# Designing an antibody Fv against a MADF domain-containing protein

The target is a MADF domain-containing protein from Liparis tanakae.

Target sequence: MNAIEELLSEEVRRYEHLYNPSMAGYKDAQMASNSWREISSNVVLAVDLCLKMWRKLRDKYVREKKAILLPFVIAFLVGRTCI

Starting Fv, numbered sequentially along each chain: VH: QVQLVQSGAEVKKPGSSVKVSCKASGYTLKGFSIHWVRQAPGQGLEWIGYIITIDNDAEYNQKFKDKATITADESTNTAYMELSSLRSEDTAVYYCARSDDGLDYWGQGTLVTVSS VL: DIQMTQSPSTLSASVGDRVTITCSASSSVNYLHWYQQKPGKAPKLLIYTASNRESGVPARFSGSGSGTEFTLTISSLQPDDFATYYCHQSDSDPWTFGQGTKVEVK

The predicted pose of the binder on its target:
């Protein structure tokens, strides 16, 4: 990952409800939107750009890791291991 | 003061190409995506695609994948869209727009007229 | 593709009227935006993410809704508000707009 991708992944990790099904607010649209605005501010990138770059990074890792399960790819990107 | 200034109107013959410029001022292209939207006379808005200027990475609406080529030059703070193999149905106003949360700043539009 | 359908296509109104425009998405969206466009001019962002008013937009404009059903409301129509309004989703590629709603003088 390049430096911008690493910074983005570290920020996404701080908002566990974006990727952990066990968290309160998982798939809550308003919480997700608020978190992406905060991520945008912290990485100094536009909101829509953060979203597009995260989706591209996630999809890249699905292809390169030949992963069957998307949750495993997300856990790898944010530095968590799925059990 | 954020501003997007596009190149002037073009009149083209069928089968030719046109390249529309979109110069940003008041901010740098880095950190935002630039989107292209067209509007045929009396019609609605149609999304063409965008570019991420950090990686010079462009994505397209499948409808326009063989029609449009989107590029950017960070050194001149300018995005470009080239339309190839022009046909009369490509006659439209072409807009560039910056994206943040929604398309918050738009260029003035470039009328491209394709006629024999 | 997510299809955006606006209603009505044309609306006749008088200054002071409350105007409501609806936008229906073919599947659920989180990022729905509203634009105003006057003849010969570029669209202008009014409302982002369903309900947030863009800076400099008058308070008479408001947005609401979630999922597949969204509304733009003008609480008291002013002469400057006669224009065409578009909804727009930025959830998935291709990004799509509604067909537009023209608000014209009654």
């Amino acid at each position: 990952m390049n430096a911008i991708e690493e910074l983005l992944s570290e920020e996404v990790r701080r908002y566990e409800h974006l990727y952990n099904p066990s968290m309160a607010g998982y798939k809550d649209a308003q919480m997700a939107s608020n978190s992406w605005r905060e991520i945008s501010s912290n990485v100094v990138l536009a909101v829509d750009l953060c979203l597009k770059m995260w989706r591209k990074l996630r999809d890249k890792y699905v292809r390169e890791k030949k992963a069957i399960l998307l949750p495993f790819v997300i856990a790898f990107l944010v530095g968590r291991t799925c059990i | 003061q954020v501003q997007l200034v596009q190149s002037g109107a073009e009149v083209k013959k069928p089968g030719s190409s046109v390249k529309v410029s979109c110069k940003a001022s008041g901010y740098t292209l880095k950190g935002f995506s630039i989107h292209w939207v067209r509007q045929a006379p009396g019609q609605g808005l149609e999304w063409i695609g965008y570019i991420i200027t950090i990686d010079n990475d462009a994505e397209y609406n499948q409808k326009f994948k063989d029609k449009a080529t989107i590029t950017a030059d960070e050194s001149t703070n300018t995005a470009y869209m080239e339309l190839s193999s022009l046909r009369s149905e490509d006659t439209a106003v072409y807009y560039c727009a910056r994206s943040d949360d929604g398309l918050d700043y738009w260029g003035q539009g470039t009328l491209v007229t394709v006629s024999s | 593709d997510i299809q955006m359908t606006q209603s009505p296509s044309t609306l006749s109104a008088s200054v002071g009227d409350r105007v409501t425009i609806t936008c229906s998405a073919s599947s659920s969206v989180n990022y729905l935006h509203w634009y105003q466009q006057k003849p010969g001019k570029a669209p202008k962002l009014l409302i982002y993410t369903a309900s947030n008013r863009e800076s400099g937009v008058p308070a008479r404009f408001s947005g609401s809704g979630s999922g597949t059903e969204f509304t733009l409301t003008i609480s008291s129509l002013q002469p400057d508000d006669f224009a065409t309004y578009y909804c727009h989703q930025s959830d998935s590629d291709p990004w799509t707009f509604g067909q537009g709603t023209k608000v014209e003088v009654k």

The structures and binding effects described here, however plausible, are computed predictions rather than measurements.

## The first loop of each chain and its neighbours

Step 1, heavy-chain G31D/I54L, is predicted to be damaging. Neither this variant nor the starting design docks convincingly, so contacts cannot explain the result. The starting design remains the current lead.

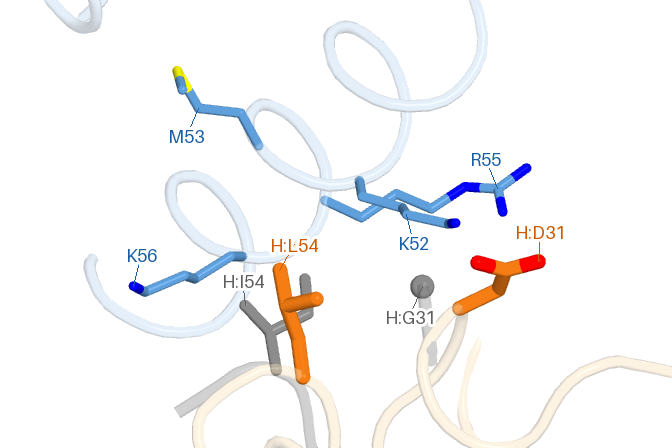
Heavy-chain G31D/I54L near target Lys52, Met53, Arg55 and Lys56, with the old binder laid onto the new pose, old side chains gray, new ones orange and target residues blue. The close-ups each come from a single predicted structure, whose polar contacts are dashed; the text goes by what most predictions agree on, which may be fewer bonds.

Step 2 combines heavy-chain G31S/D101S with light-chain N30I, gives a predicted gain and becomes the current lead. A defined binding mode emerges, in which heavy-chain Ser31 hydrogen-bonds to the backbone of target Val44 and Ala46. Light-chain Ile30 rests against target Ala29, and heavy-chain Ser101 grazes target Val47 and Asp48. Removing a negative charge near that aspartate may help, but no mutation can be credited individually.

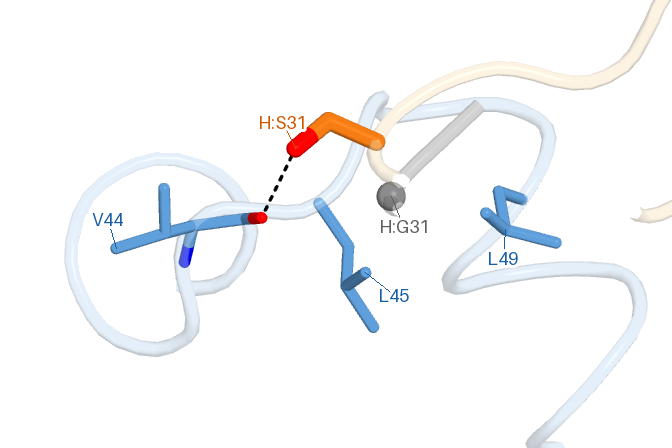
Heavy-chain G31S beside target Val44, Leu45 and Leu49.

## Around target Asp48, Lys52 and Lys56

Step 3, heavy-chain D57W with light-chain I30A/D93R, brings a large predicted loss and is discarded. In the current lead, heavy-chain Asp57 and light-chain Asp93 form salt bridges with target Lys56 and Lys52, respectively. The variant has no reliable placement, plausibly because it removes both acidic partners, adds a positive charge and shortens the side chain covering target Ala29.

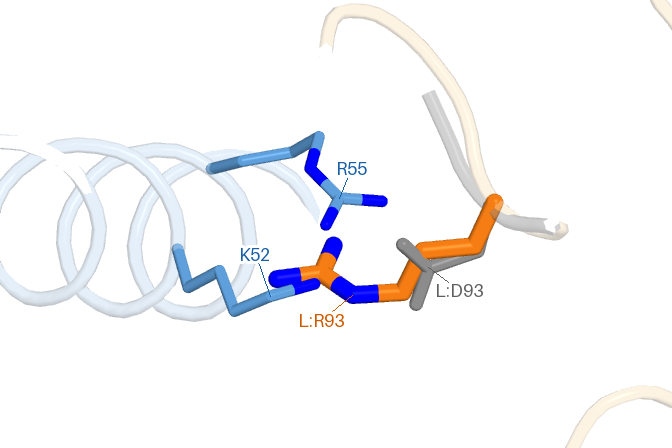
Light-chain D93R, laid onto the earlier design's pose, near target Lys52 and Arg55.

Step 4 pairs heavy-chain S33T with light-chain W95E and is predicted to bind much more tightly. Both mutations are kept. Unlike the serine, heavy-chain Thr33 engages the target, hydrogen-bonding to Asp48 and lying against it and Leu49. Light-chain Glu95 trades the tryptophan's packing against target Asp48 and Lys52 for a salt bridge to Lys52, despite approaching the like charge of Asp48.

The surroundings also shift. Heavy-chain His35, Ile52 and Ile54 gain contacts, while heavy-chain Ser31 and Gly102 give up hydrogen bonds to target Val44 and Asp48, and light-chain Asp93 loses its salt bridge. The gain may reflect this wider resettling.

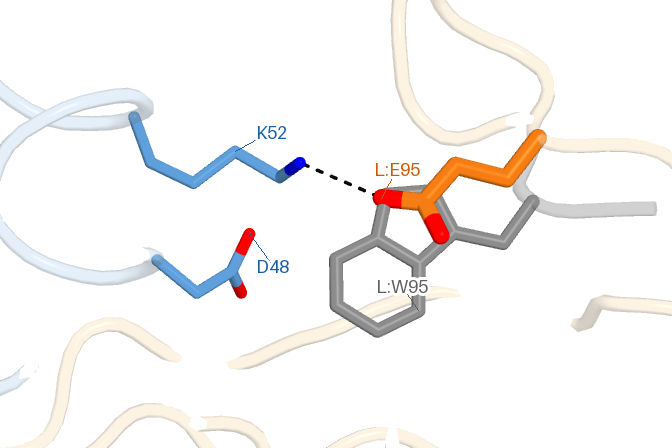
Light-chain W95E beside target Asp48 and Lys52.

Step 5, heavy-chain F32Y/H35Y/S99A, is predicted to be advantageous and becomes the current lead. Heavy-chain Tyr35 preserves the histidine's hydrogen bond to target Asp48, leans on that residue and also bonds to target Lys52, as suits a hydroxyl that can both donate and accept. Heavy-chain Ala99 still touches target Asp48 without the serine's hydrogen bond, and heavy-chain Tyr32 covers target Ala46 as phenylalanine did. Their separate contributions are unresolved.

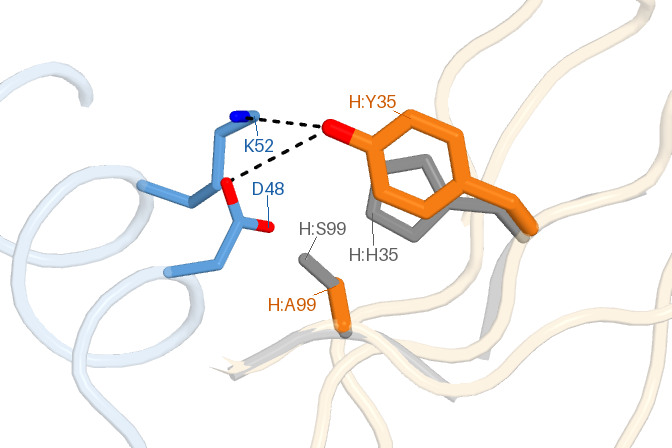
Heavy-chain H35Y/S99A around target Asp48 and Lys52.

## The surfaces near target Ala29 and Leu49

Step 6, heavy-chain S31G/T53P with light-chain I30L, is predicted to be tolerated but is not adopted. Heavy-chain Gly31 keeps the backbone bond to target Ala46, which needs no side chain. Light-chain Leu30 adds target Asp28 to its contacts with Lys27 and Ala29. Heavy-chain Pro53 forfeits a marginal touch, and its neighbours lose some packing.

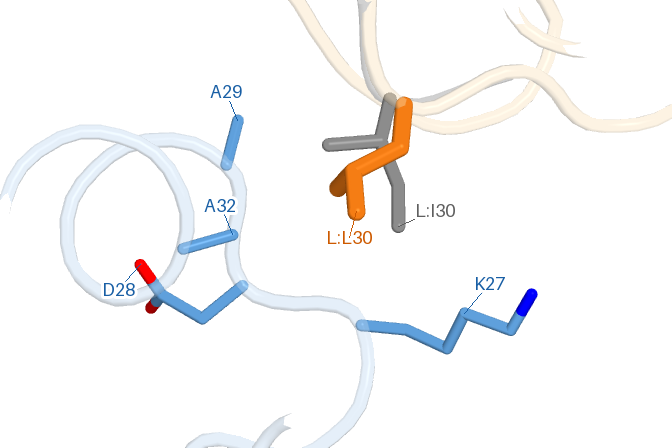
Light-chain I30L near target Lys27, Asp28, Ala29 and Ala32.

In step 7, heavy-chain I52M with light-chain I30F/T49N, the modelled interaction gets weaker, so the current lead stands. Heavy-chain Met52 retains the isoleucine's partners, light-chain Phe30 extends to target Ala32, and light-chain Asn49 hydrogen-bonds to target Ser33 but leaves Ala29. Meanwhile, light-chain Tyr31 loses target Ala32, and heavy-chain Thr33 and Ile54 shed contacts. The new interactions may come at the expense of better ones.

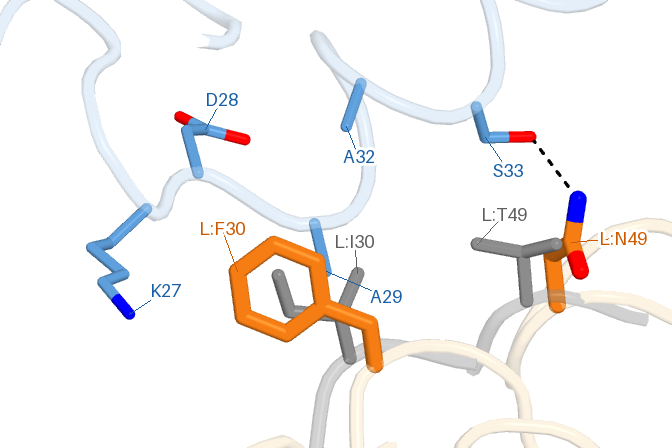
Light-chain I30F/T49N near target Lys27, Ala29, Ala32 and Ser33.

Step 8, heavy-chain I54L with light-chain D93E, leaves predicted binding about the same and is not kept. Leucine covers the same hydrophobic patch as isoleucine, formed by target Ile4, Leu45, Leu49 and Met53. Light-chain Glu93, though longer than the disengaged aspartate, only brushes target Lys52.

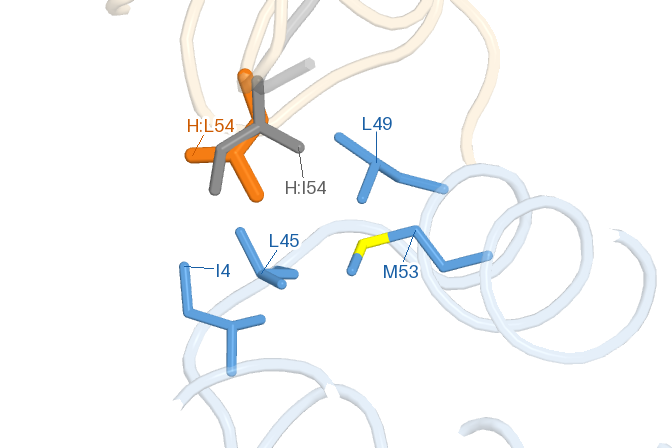
Heavy-chain I54L among target Ile4, Leu45, Leu49 and Met53.

Step 9, heavy-chain I54L/A58T, is neutral in the calculation and leaves the current lead in place. Leucine again preserves the patch contacts, while heavy-chain Thr58 adds only a glancing approach to target Lys56.

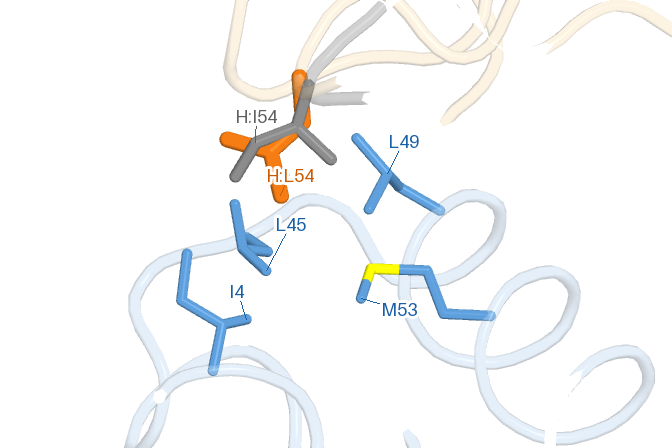
Heavy-chain I54L with target Ile4, Leu45, Leu49 and Met53.

Step 10, heavy-chain K30W/I54L, is disfavored by the calculation and dropped. The leucine keeps the same partners, and tryptophan, like lysine, hardly reaches target Leu49. Because I54L is tolerated in steps 8 and 9, K30W is the likelier cause, although the contacts do not show why.

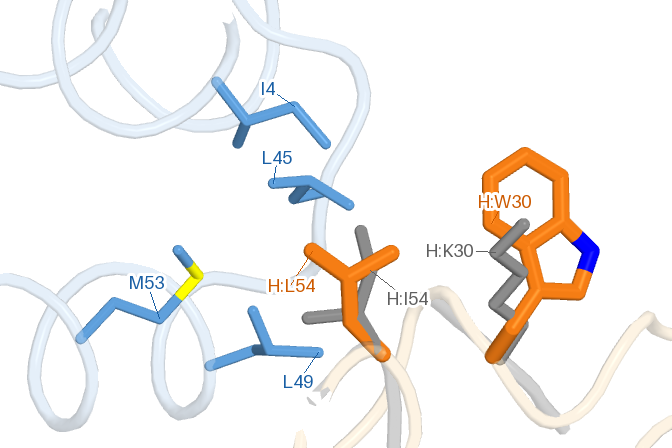
Heavy-chain K30W/I54L near target Ile4, Leu45, Leu49 and Met53.

Step 11, heavy-chain I52S/S101L with light-chain T49N, is predicted to bind more weakly and is set aside. Heavy-chain Leu101 gains packing against target Arg37 and Val47, but the small heavy-chain Ser52 loses the isoleucine's hold on target Leu49 and Lys52. Light-chain Asn49 again exchanges contact with target Ala29 for a hydrogen bond to Ser33. Either loss of nonpolar contact could contribute.

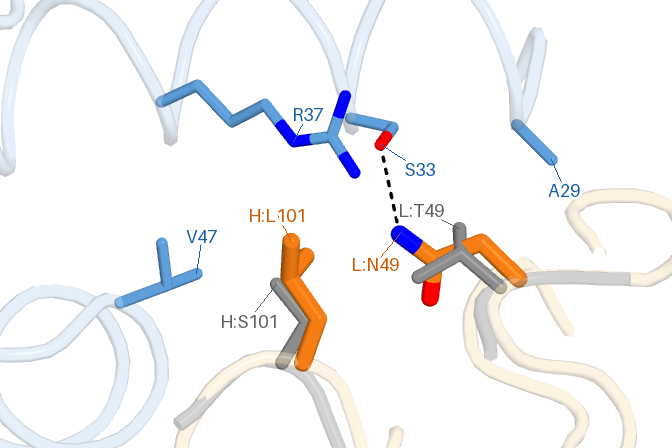
Light-chain T49N and heavy-chain S101L with target Ala29, Ser33, Arg37 and Val47.

## The centre and margins of the interface

Step 12, light-chain L32V/R53L, makes no appreciable predicted difference and is not retained. Neither position has a persistent target contact before or after mutation.

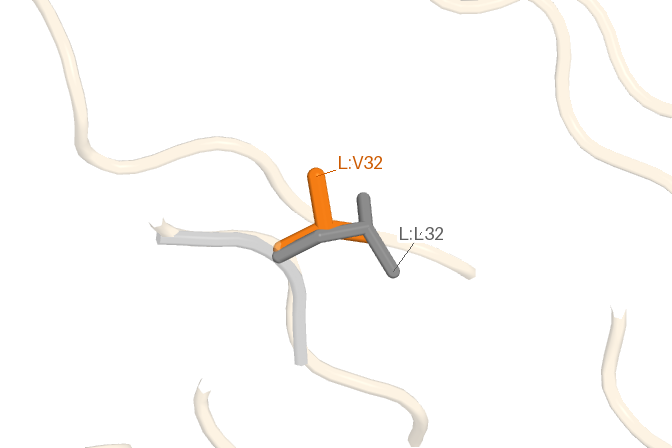
Light-chain L32V, with no target residue close enough to draw.

Step 13, heavy-chain Y35H/T53P, is predicted to be tolerated, without displacing the current lead. Histidine keeps the hydrogen bond to target Asp48 but not the one to Lys52, and proline loses a faint contact with target Leu49. Nearby packing rearranges, and the tyrosine's extra bond appears dispensable here.

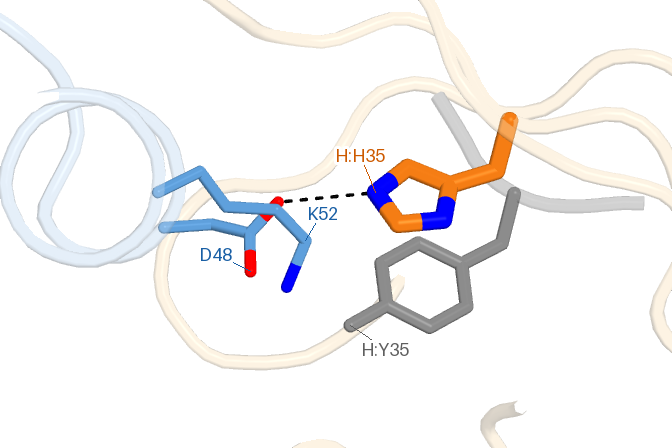
Heavy-chain Y35H beside target Asp48 and Lys52.

With step 14, heavy-chain S31G/Y35H/I54L, the modelled interaction is essentially unchanged, and the current lead stays. Glycine and histidine preserve the bonds to target Ala46 and Asp48. Leucine now reaches only target Ile4, a loss perhaps offset by new packing from heavy-chain Thr33 and Ile52.

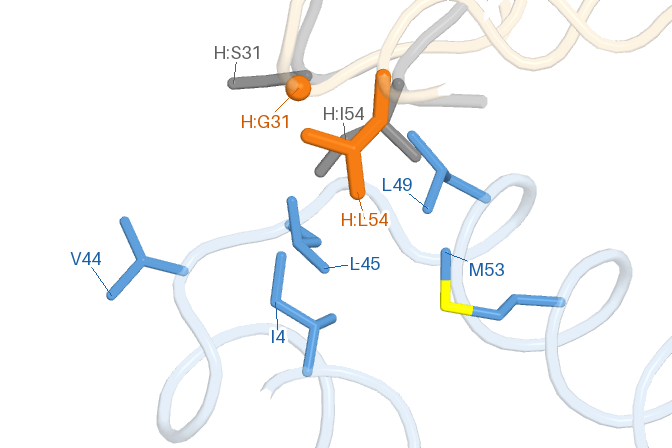
Heavy-chain S31G/I54L near target Ile4, Val44, Leu45, Leu49 and Met53.

Step 15, heavy-chain S101E with light-chain I30V, is predicted to be neutral and is not carried forward. Valine maintains the contacts with target Lys27 and Ala29. Where serine only grazed target Val47, glutamate packs against it, forms a salt bridge with target Arg37 and hydrogen-bonds to target Ser33. The cost of stripping water from the charges may cancel these gains.

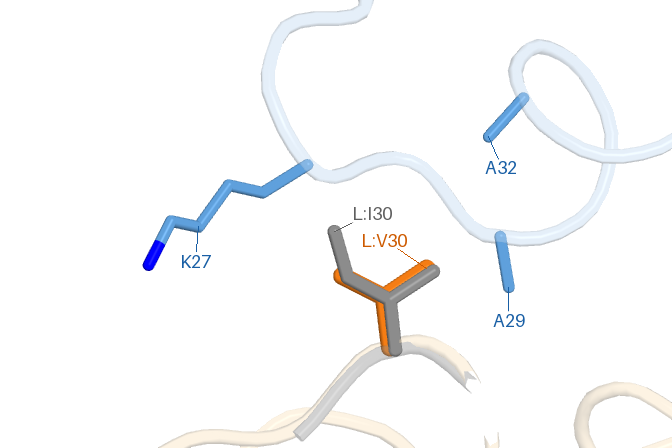
Light-chain I30V beside target Lys27, Ala29 and Ala32.

Step 16, heavy-chain S31T with light-chain I30E/D91R, gives a predicted loss and is rejected. Heavy-chain Thr31 and light-chain Arg91 keep their backbone bonds, and the threonine adds contact with target Leu45. However, light-chain Glu30 lets go of target Lys27 and Ala29, and neighbouring light-chain Tyr31 parts from target Ala32 and Trp36. This disengagement probably outweighs new polar contacts with target Arg55.

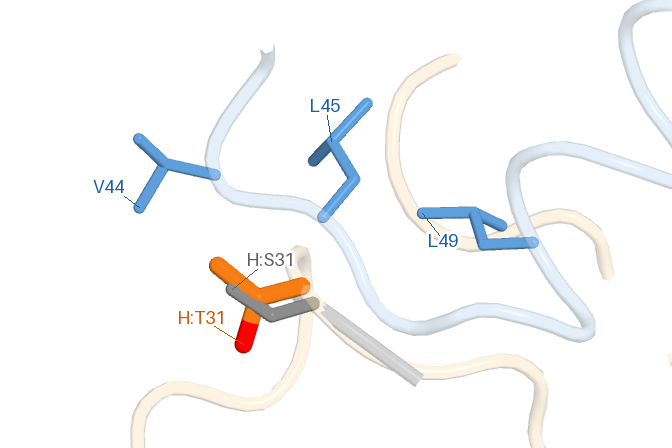
Heavy-chain S31T near target Val44, Leu45 and Leu49.

## The interface as a whole

The best design is that of step 5, carrying heavy-chain G31S/F32Y/S33T/H35Y/S99A/D101S and light-chain N30I/W95E. It is predicted to bind far more tightly than the starting design, with moderate confidence in the modelled interface.

Final Fv: VH: QVQLVQSGAEVKKPGSSVKVSCKASGYTLKSYTIYWVRQAPGQGLEWIGYIITIDNDAEYNQKFKDKATITADESTNTAYMELSSLRSEDTAVYYCARADSGLDYWGQGTLVTVSS VL: DIQMTQSPSTLSASVGDRVTITCSASSSVIYLHWYQQKPGKAPKLLIYTASNRESGVPARFSGSGSGTEFTLTISSLQPDDFATYYCHQSDSDPETFGQGTKVEVK

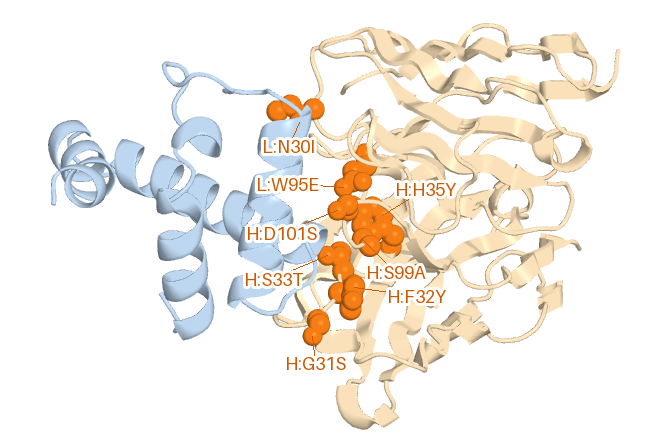
The final complex, with the target pale blue, the binder pale orange and side chains that differ from the start as orange spheres.

The predictions favor hydrogen-bonding partners around target Asp48: heavy-chain Thr33, tyrosine or histidine at heavy-chain position 35, and the backbone of heavy-chain Asp100. They also favor acids facing the target's lysines, with light-chain Glu95 at Lys52 and heavy-chain Asp55 and Asp57 at Lys56.

Nonpolar contacts flank this polar centre. The favored heavy chain places Ile52 and either isoleucine or leucine at position 54 over the patch around target Leu49. The favored light chain has isoleucine, leucine or valine at position 30 and Thr49 against target Ala29, with Tyr31 against target Trp36.

The calculations disfavor combinations that remove the lysines' acidic partners, replace heavy-chain Ile52 or light-chain Thr49, put tryptophan at heavy-chain position 30, or make light-chain position 30 tiny, aromatic or acidic, although none of these changes is tested alone. Overall, they favor preserving the existing packing and charge pairs over adding contacts at the margins.